# Binding Exposed Backbone and Mixed Side Chains on a Substrate-Binding Protein

A surface built largely from loops and strands poses a mixed chemical problem. Backbone groups, charges and hydrophobic side chains lie close together, and a binder must make up for the water it strips from any polar group it covers. Our target, a transporter substrate-binding domain-containing protein from Pseudomonadaceae, presents such a surface to a 67-residue minibinder. All structures and binding outcomes here are model predictions, not measurements.

Target sequence: MTGLRRFLGLILLLASASLPAEVLRLAGNPWPPYTDRSLPGEGLSVELIRTALGRGGYQVEYIEVPWERALLGLRKGSYDMVNGWPTVKRVDYSLSSRPFLINRMRWVQRSGSGIRYDGLDSLIGYLLVLSRGYTYSDELDDDTRLQKGYAANFVQAATMVLAGRADLTLEDERTALFHFERELGHERDALAFVPGEFRRVELSLLVRRDHPRATDIIATFNREIAAMVADGSYAAIFVRHALPVPDALPQR

Starting binder: MVEVDYDKLTDAQRRAAAFGIRMLRMYQAGDTSDAGDEGFSTSPEFFAEYLRRNGFTDEEIAAIFAQ

This is the structural model for those sequences.
Amino acid sequence: MTGLRRFLGLILLLASASLPAEVLRLAGNPWPPYTDRSLPGEGLSVELIRTALGRGGYQVEYIEVPWERALLGLRKGSYDMVNGWPTVKRVDYSLSSRPFLINRMRWVQRSGSGIRYDGLDSLIGYLLVLSRGYTYSDELDDDTRLQKGYAANFVQAATMVLAGRADLTLEDERTALFHFERELGHERDALAFVPGEFRRVELSLLVRRDHPRATDIIATFNREIAAMVADGSYAAIFVRHALPVPDALPQR
Amino acid sequence: MVEVDYDKLTDAQRRAAAFGIRMLRMYQAGDTSDAGDEGFSTSPEFFAEYLRRNGFTDEEIAAIFAQ
Repeated sequence: MTGLRRFLGLILLLASASLPAEVLRLAGNPWPPYTDRSLPGEGLSVELIRTALGRGGYQVEYIEVPWERALLGLRKGSYDMVNGWPTVKRVDYSLSSRPFLINRMRWVQRSGSGIRYDGLDSLIGYLLVLSRGYTYSDELDDDTRLQKGYAANFVQAATMVLAGRADLTLEDERTALFHFERELGHERDALAFVPGEFRRVELSLLVRRDHPRATDIIATFNREIAAMVADGSYAAIFVRHALPVPDALPQR
Repeated sequence: MVEVDYDKLTDAQRRAAAFGIRMLRMYQAGDTSDAGDEGFSTSPEFFAEYLRRNGFTDEEIAAIFAQ
């Protein structure tokens, strides 16, 4: 690399350091690769959010708490933002960005179980273990024909599936693969996805509605994610997290 | 005793019956620790209500549990 490129990099850092910045509190649960204090950049979502908002003069502090506490804090004003699914309930107390990620939600079984998914009716008679405090969909959450139990997190739920104490659990494909390679690695071939998917869900930045700059935060995030897609830094962040760049990129 | 004709059940009903039998066997074996933070109820009454919601009569549920 030439000295000119290093010199330009230093100039840009100095210019950034001269700007006043508002610190926004982003709350989330451990949900790798998206949000996890132990990961580079505190996770893919955190790095995308911090980079986008940083271009608009905002700093982002990631605060890791249980998901139910993150949502309560967003509603009460203890936190400014979460990355989550914009549900009907959350519209009352938050504004949503355009989607910046897609969650591919998939059922996980023991390898060789032969379970097929063709709508919720096909799951009657199986034991489902789900993550406590998540909202998956009204259709799933409210279906009383289904036998549902709850675990603290995906690793616990998947362990119950491995042990034969449940038949199925549900998780984002990237999160499941993350754990298959780590905490579940000693038994990685013993779990499999059910063919297909439960659904694709759009992941957005949710900003508390009563933040004085809520509209500007959303507008800044939408603009800067689109710029990051256009200039290749969105894809570069995926690569930095050792994740395949999505075929369909958000916000054009 | 009422006999359940499995050939006349839907696939969903067959799975529900098999679920009820499996859960009853786990209960009878004393295996009650296993449904995470907020477990399934392990009582036979819970499994009976689940079968009832899936279209089984109390007589059919008794026949299923007798297996």

From the binder's first helix, Arg15 hydrogen-bonds to the backbone of target Asp121, Ser122 and Ile124, while Phe19 rests on Gly125, Leu127 and Gln147. A binder loop meets target Arg132, Tyr150 and Arg165, and the second helix lies against target Gln147. Each candidate is made from the best design so far and compared with it, and its mutations carry forward only if it ranks higher.

## The loop and its flanking helices

The first candidate has asparagine in place of Phe40 and methionine in place of Tyr50, and predicted binding is reduced. In the binder loop, Phe40 had covered target Leu127 and Gln147 through Gly149, while Tyr50 in the second helix had hydrogen-bonded to the backbone of target Gly125 and Arg145. The variant cannot be placed reliably, and losing either ring could be responsible.

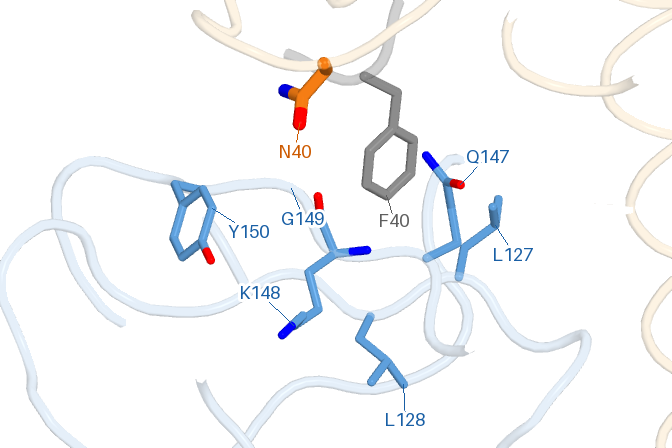
Asparagine in place of Phe40, overlaid on the earlier pose near target Leu127 and Gln147, with the old side chain gray, the new one orange and target residues blue. Here and below, any dashes link polar atoms that lie close in one sampled model; the text goes by what most predictions agree on, which may be fewer bonds.

With leucine in place of Asp34, computed binding goes up. This loop position gives up a salt bridge to target Arg165 and finds no lasting contact in return, although binder Asn54 gains a hydrogen bond to the backbone of target Arg145. An exposed salt bridge may be worth little, but the local contacts do not explain the gain. Leu34 carries forward.

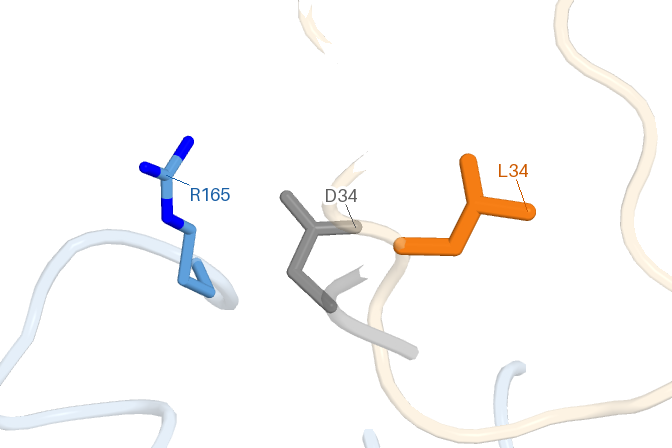
Leucine in place of Asp34, beside target Arg165.

Threonine in place of Phe19, with lysine in place of both Glu49 and Tyr50, has a negative predicted effect. Thr19 and Lys50 hydrogen-bond to the target backbone at Gly125 and Thr144 respectively, and position 49 stays out of contact. The binder shifts, however, and its Arg15 loses the bond to target Asp121. The new bonds may not repay that disturbance.

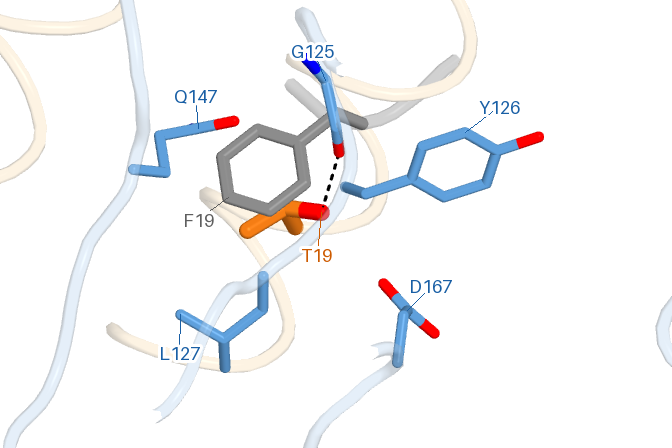
Threonine in place of Phe19, near target Gly125, Leu127 and Gln147.

A candidate with phenylalanine in place of Ala16, glutamine in place of Glu38 and tyrosine in place of Phe40 is far less likely to bind, by the model. Previously, Ala16 grazed target Ile124 and Gly125, Glu38 paired with target Arg132, and Phe40 lay on target Leu127 and Gln147. No dependable pose remains to separate the effects of added bulk and lost charge.

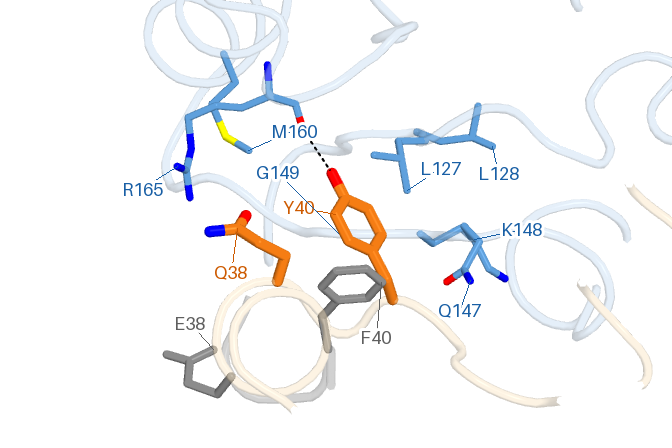
Tyrosine in place of Phe40 and glutamine in place of Glu38, with target Leu127, Gln147 and Met160.

Leucine in place of Phe19 and asparagine in place of Phe46 send computed binding sharply down. These rings, one from each helix, had both touched target Gln147, and without them the binder's position is uncertain. Losing so much packing surface at once is a plausible cause.

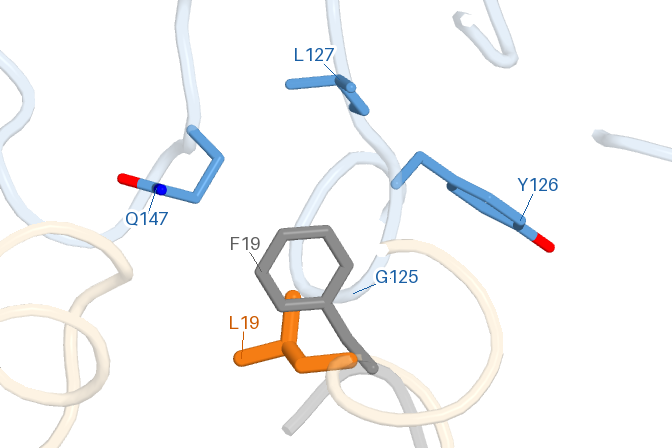
Leucine in place of Phe19, overlaid on the earlier pose near target Gly125, Leu127 and Gln147.

## The second helix and the loop before it

Glycine in place of Ala35, serine in place of Phe46 and phenylalanine in place of Tyr50 reduce predicted binding. Gly35 only skims the target, and Ser46 loses hold of target Gln147. Phe50 touches that glutamine but lacks the hydroxyl that bonded to target Gly125. A new bond from binder Arg53 to the backbone of target Thr144 apparently does not compensate.

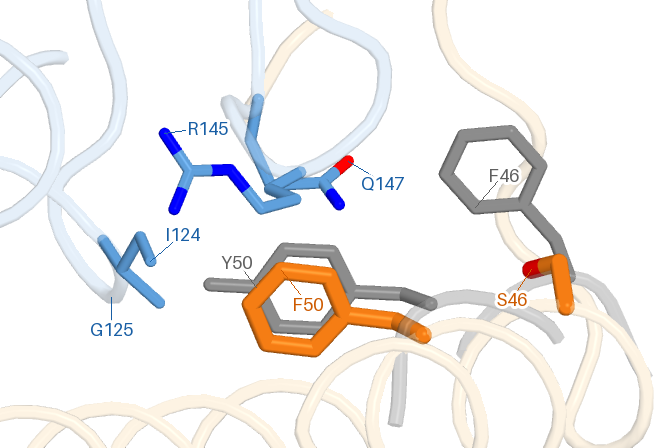
Phenylalanine in place of Tyr50 and serine in place of Phe46, near target Gly125 and Gln147.

Lysine in place of Tyr50, on its own, has a strongly negative predicted effect. The tyrosine's hydrogen bond to the backbone of target Gly125 is gone, and the model settles on no convincing arrangement. In these surroundings, a flexible charged chain seems a poor substitute for a hydroxyl held on a rigid ring.

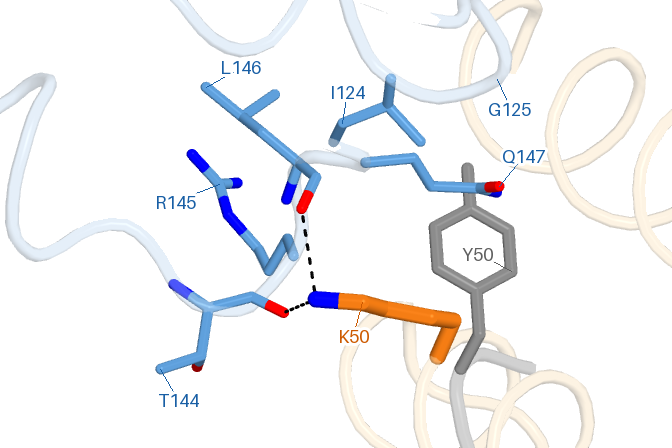
Lysine in place of Tyr50, with target Gly125, Thr144 and Gln147.

Computed binding goes down with proline in place of Ala35. The alanine had no stable contact, whereas proline reaches target Met160, so contacts alone do not account for the result. Proline restricts backbone geometry and may strain the loop.

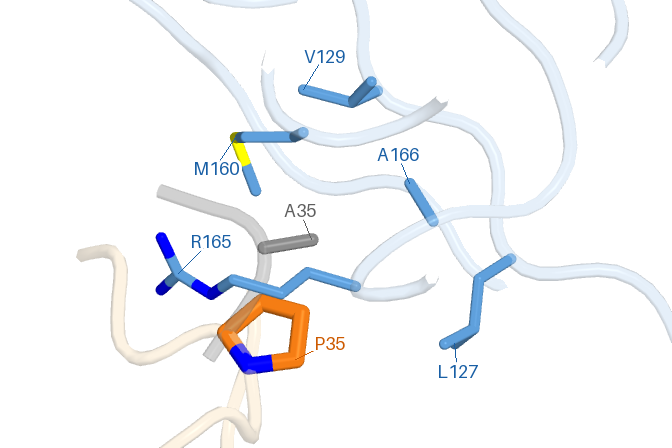
Proline in place of Ala35, near target Leu127, Met160 and Arg165.

Aspartate in place of Ser33 and tyrosine in place of Phe46 make the design less likely to bind, by the model. Position 33 still only brushes target Arg165. Tyr46 keeps the packing against target Gln147 and adds a hydrogen bond to it, while binder Asp37 pairs its backbone with target Tyr150. These added bonds leave the decline unexplained.

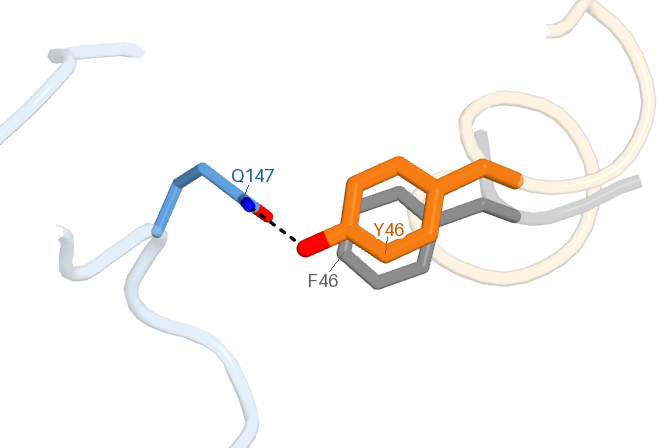
Tyrosine in place of Phe46, beside target Gln147.

The next candidate has leucine in place of Asp37, lysine in place of Tyr50 and asparagine in place of Arg53, and predicted binding is greatly improved. Where Asp37 had no persistent contact, Leu37 lies against target Leu127, Val129, Gly149 and Met160, a nonpolar patch suited to its hydrocarbon side chain. Lys50 trades the bond to target Gly125 for bonds to the backbone of Thr144 and Leu146. Asn53 keeps contact with target Thr144 and adds a bond to its backbone.

No single mutation can take the credit. Since Lys50 was damaging alone, its value appears to depend on its companions. All three carry forward.

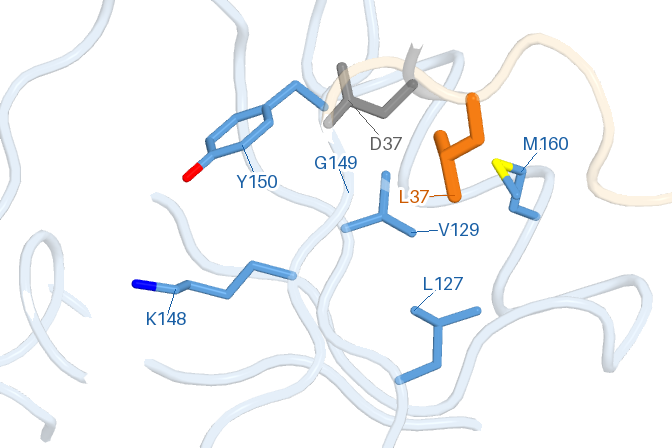
Leucine in place of Asp37, with target Leu127, Val129, Gly149 and Met160.

With tyrosine in place of Leu37, computed binding drops steeply. The ring still touches target Leu127 and Met160 but loses Val129 and Gly149. This isolated change suggests that the patch suits a compact, branched side chain better than a long, flat one with a polar tip.

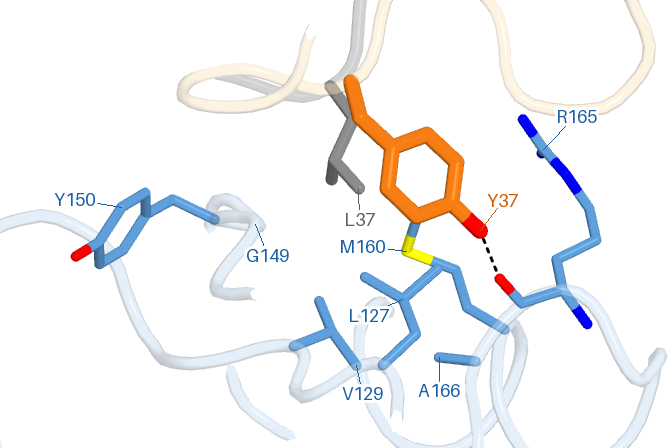
Tyrosine in place of Leu37, near target Leu127, Val129 and Met160.

## The first helix and the target backbone

Isoleucine in place of Arg15 and glutamate in place of Asn53 greatly reduce predicted binding. Arg15 had bonded to the backbone of target Asp121, Ser122 and Ile124, and Asn53 to that of Thr144. Neither new side chain can normally donate a hydrogen bond to a carbonyl, which may be why no reliable complex emerges.

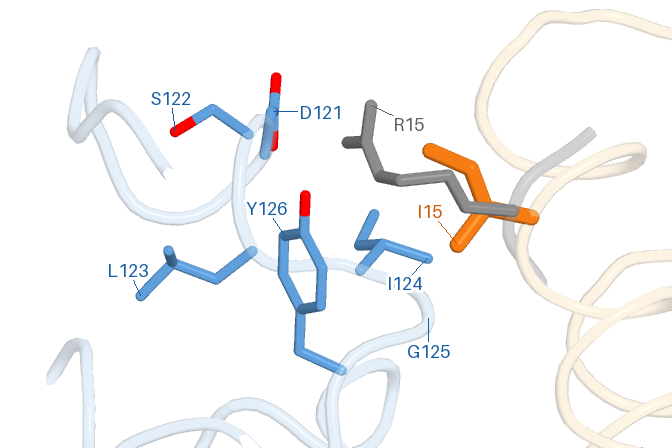
Isoleucine in place of Arg15, with target Asp121, Ser122 and Ile124.

When isoleucine in place of Arg15 comes with serine in place of Lys50, the predicted effect is again strongly negative. The pose is unresolved, and serine is probably too short to reach target Thr144 and Leu146 as lysine did. Here too, both helices give up a backbone partner.

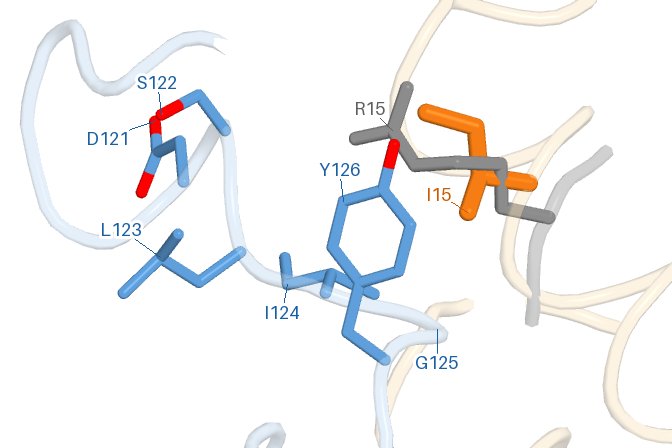
Isoleucine in place of Arg15, beside target residues Asp121 through Tyr126.

Methionine in place of Arg15, aspartate in place of Glu38 and serine in place of Phe40 leave the design much less likely to bind, by the model. Besides removing the arginine, this shortens the residues that met target Arg132, Tyr150 and Leu127, and no trustworthy placement is found. The shared loss of Arg15 in these three candidates suggests that it matters, though none changes it alone.

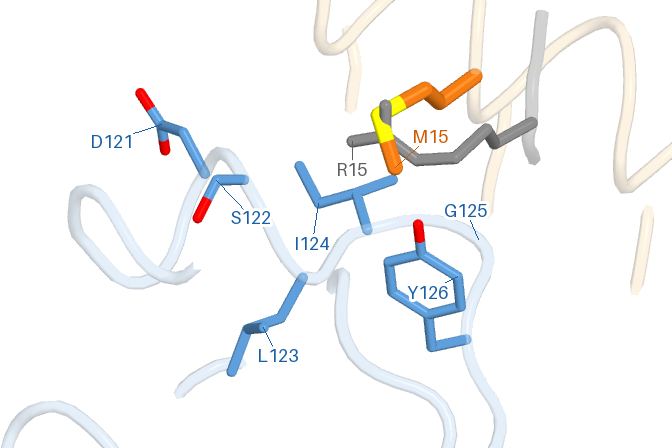
Methionine in place of Arg15, near target Asp121, Ser122 and Tyr126.

## Both helices around target Gln147

Asparagine in place of Phe19 and glutamine in place of Phe47 have a positive predicted effect. Asn19 keeps only the contact with target Gly125, while Gln47 hydrogen-bonds to target Gln147 from a previously idle position. Binder Arg22 now forms a salt bridge with target Asp167, and binder Met23 covers target Leu127. Neighbouring residues may thus be making up for the missing ring. Both mutations carry forward.

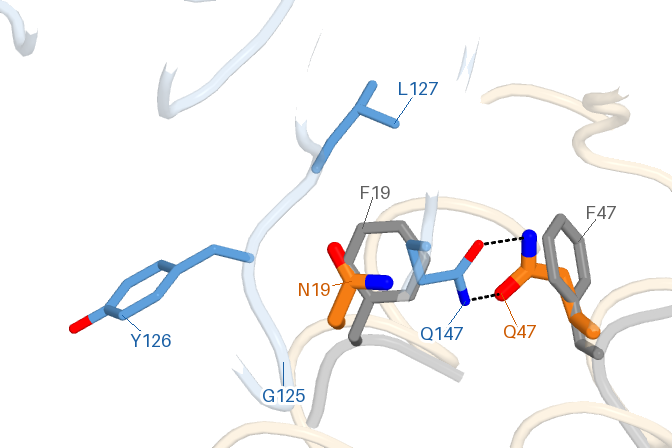
Asparagine in place of Phe19 and glutamine in place of Phe47, with target Gly125, Leu127 and Gln147.

With glutamine in place of Arg22, threonine in place of Gln47 and methionine in place of Lys50, computed binding goes down. Each removes polar contact with the target: the Asp167 salt bridge, the Gln147 hydrogen bond and the backbone bonds at Thr144 and Leu146, respectively. Binder Asn19 picks up a bond to target Gln147, seemingly too little to offset the losses.

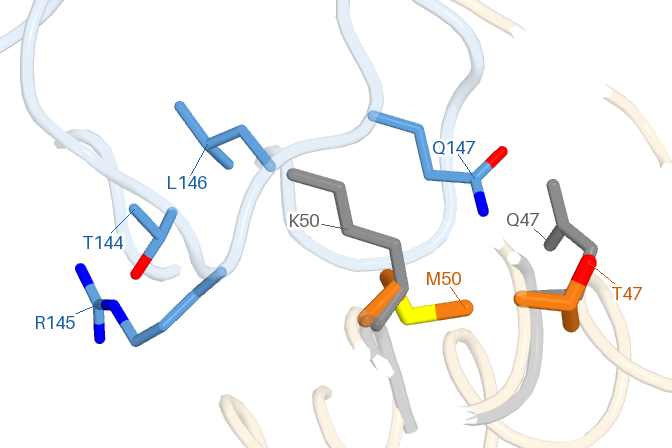
Methionine in place of Lys50 and threonine in place of Gln47, near target Thr144, Leu146 and Gln147.

Phenylalanine in place of Asn19, methionine in place of Gln47 and aspartate in place of Asn53 leave predicted binding essentially unchanged. Phe19 regains target Leu127 and Gln147, Met47 leans on Gln147, and Asp53 hydrogen-bonds to target Thr144, while binder Arg22 loses its salt bridge. Packing may roughly balance the lost polar contacts. The best design so far stays as it is.

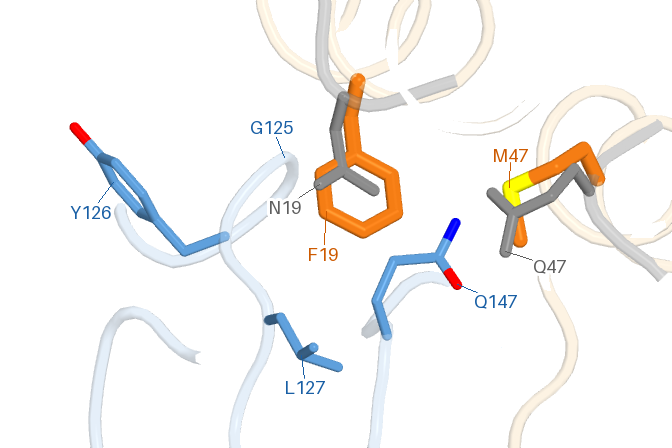
Phenylalanine in place of Asn19 and methionine in place of Gln47, beside target Leu127 and Gln147.

A candidate with tryptophan in place of Ala16 and leucine in place of Asn19 shows reduced predicted binding. Trp16 spreads over target Ile124, Gly125 and Gln147 and bonds to the backbone of Arg145, while position 19 moves from target Gly125 to Leu127 and Gln147. Binder Arg15, however, loses its bonds to target Asp121 and Ser122, perhaps because the extra bulk displaces it.

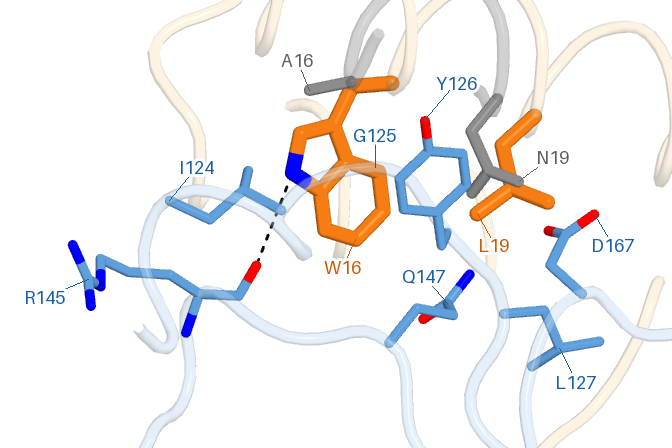
Tryptophan in place of Ala16 and leucine in place of Asn19, with target Ile124, Leu127, Arg145 and Gln147.

## The whole interface

The best design overall carries Asn19, Leu34, Leu37, Gln47, Lys50 and Asn53. Its interface is modelled with confidence, and its predicted binding is greatly improved over the start.

Final binder: MVEVDYDKLTDAQRRAAANGIRMLRMYQAGDTSLAGLEGFSTSPEFQAEKLRNNGFTDEEIAAIFAQ

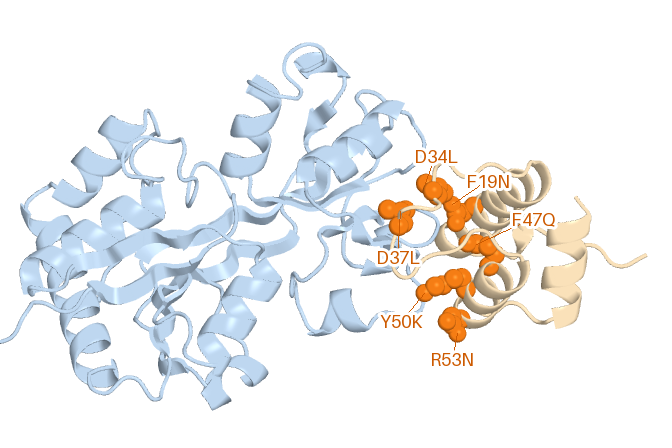
The final complex, with the target pale blue, the binder pale orange and side chains that differ from the start as orange spheres.

The predictions favor a binder that offers hydrogen-bond donors to this target's exposed backbone. Arg15 serves the stretch from target Asp121 to Ile124, while Lys50, Asn53 and Asn54 serve target Thr144 to Leu146. Lysine at position 50 is favored only alongside Leu37 and Asn53; without them, designs that keep tyrosine rank higher.

In the binder loop, the predictions favor leucine at 37 against target Val129 and Met160, and leucine over aspartate at 34, which in the final complex touches target Leu127 and Arg165. The leading designs also keep Glu38 opposite target Arg132 and Phe40 on target Leu127. Around target Gln147 there is more freedom: designs with a polar pair or a hydrophobic pair at binder positions 19 and 47 can rank alike, with the polar version also pairing binder Arg22 with target Asp167.

The predictions argue against tyrosine at binder position 37 and proline at 35 and, less directly, against a large ring at 16 or the loss of Arg15 or Phe40. Added contacts alone are a poor guide, so judge each side chain by whether it fits its own patch while leaving the rest of the interface seated.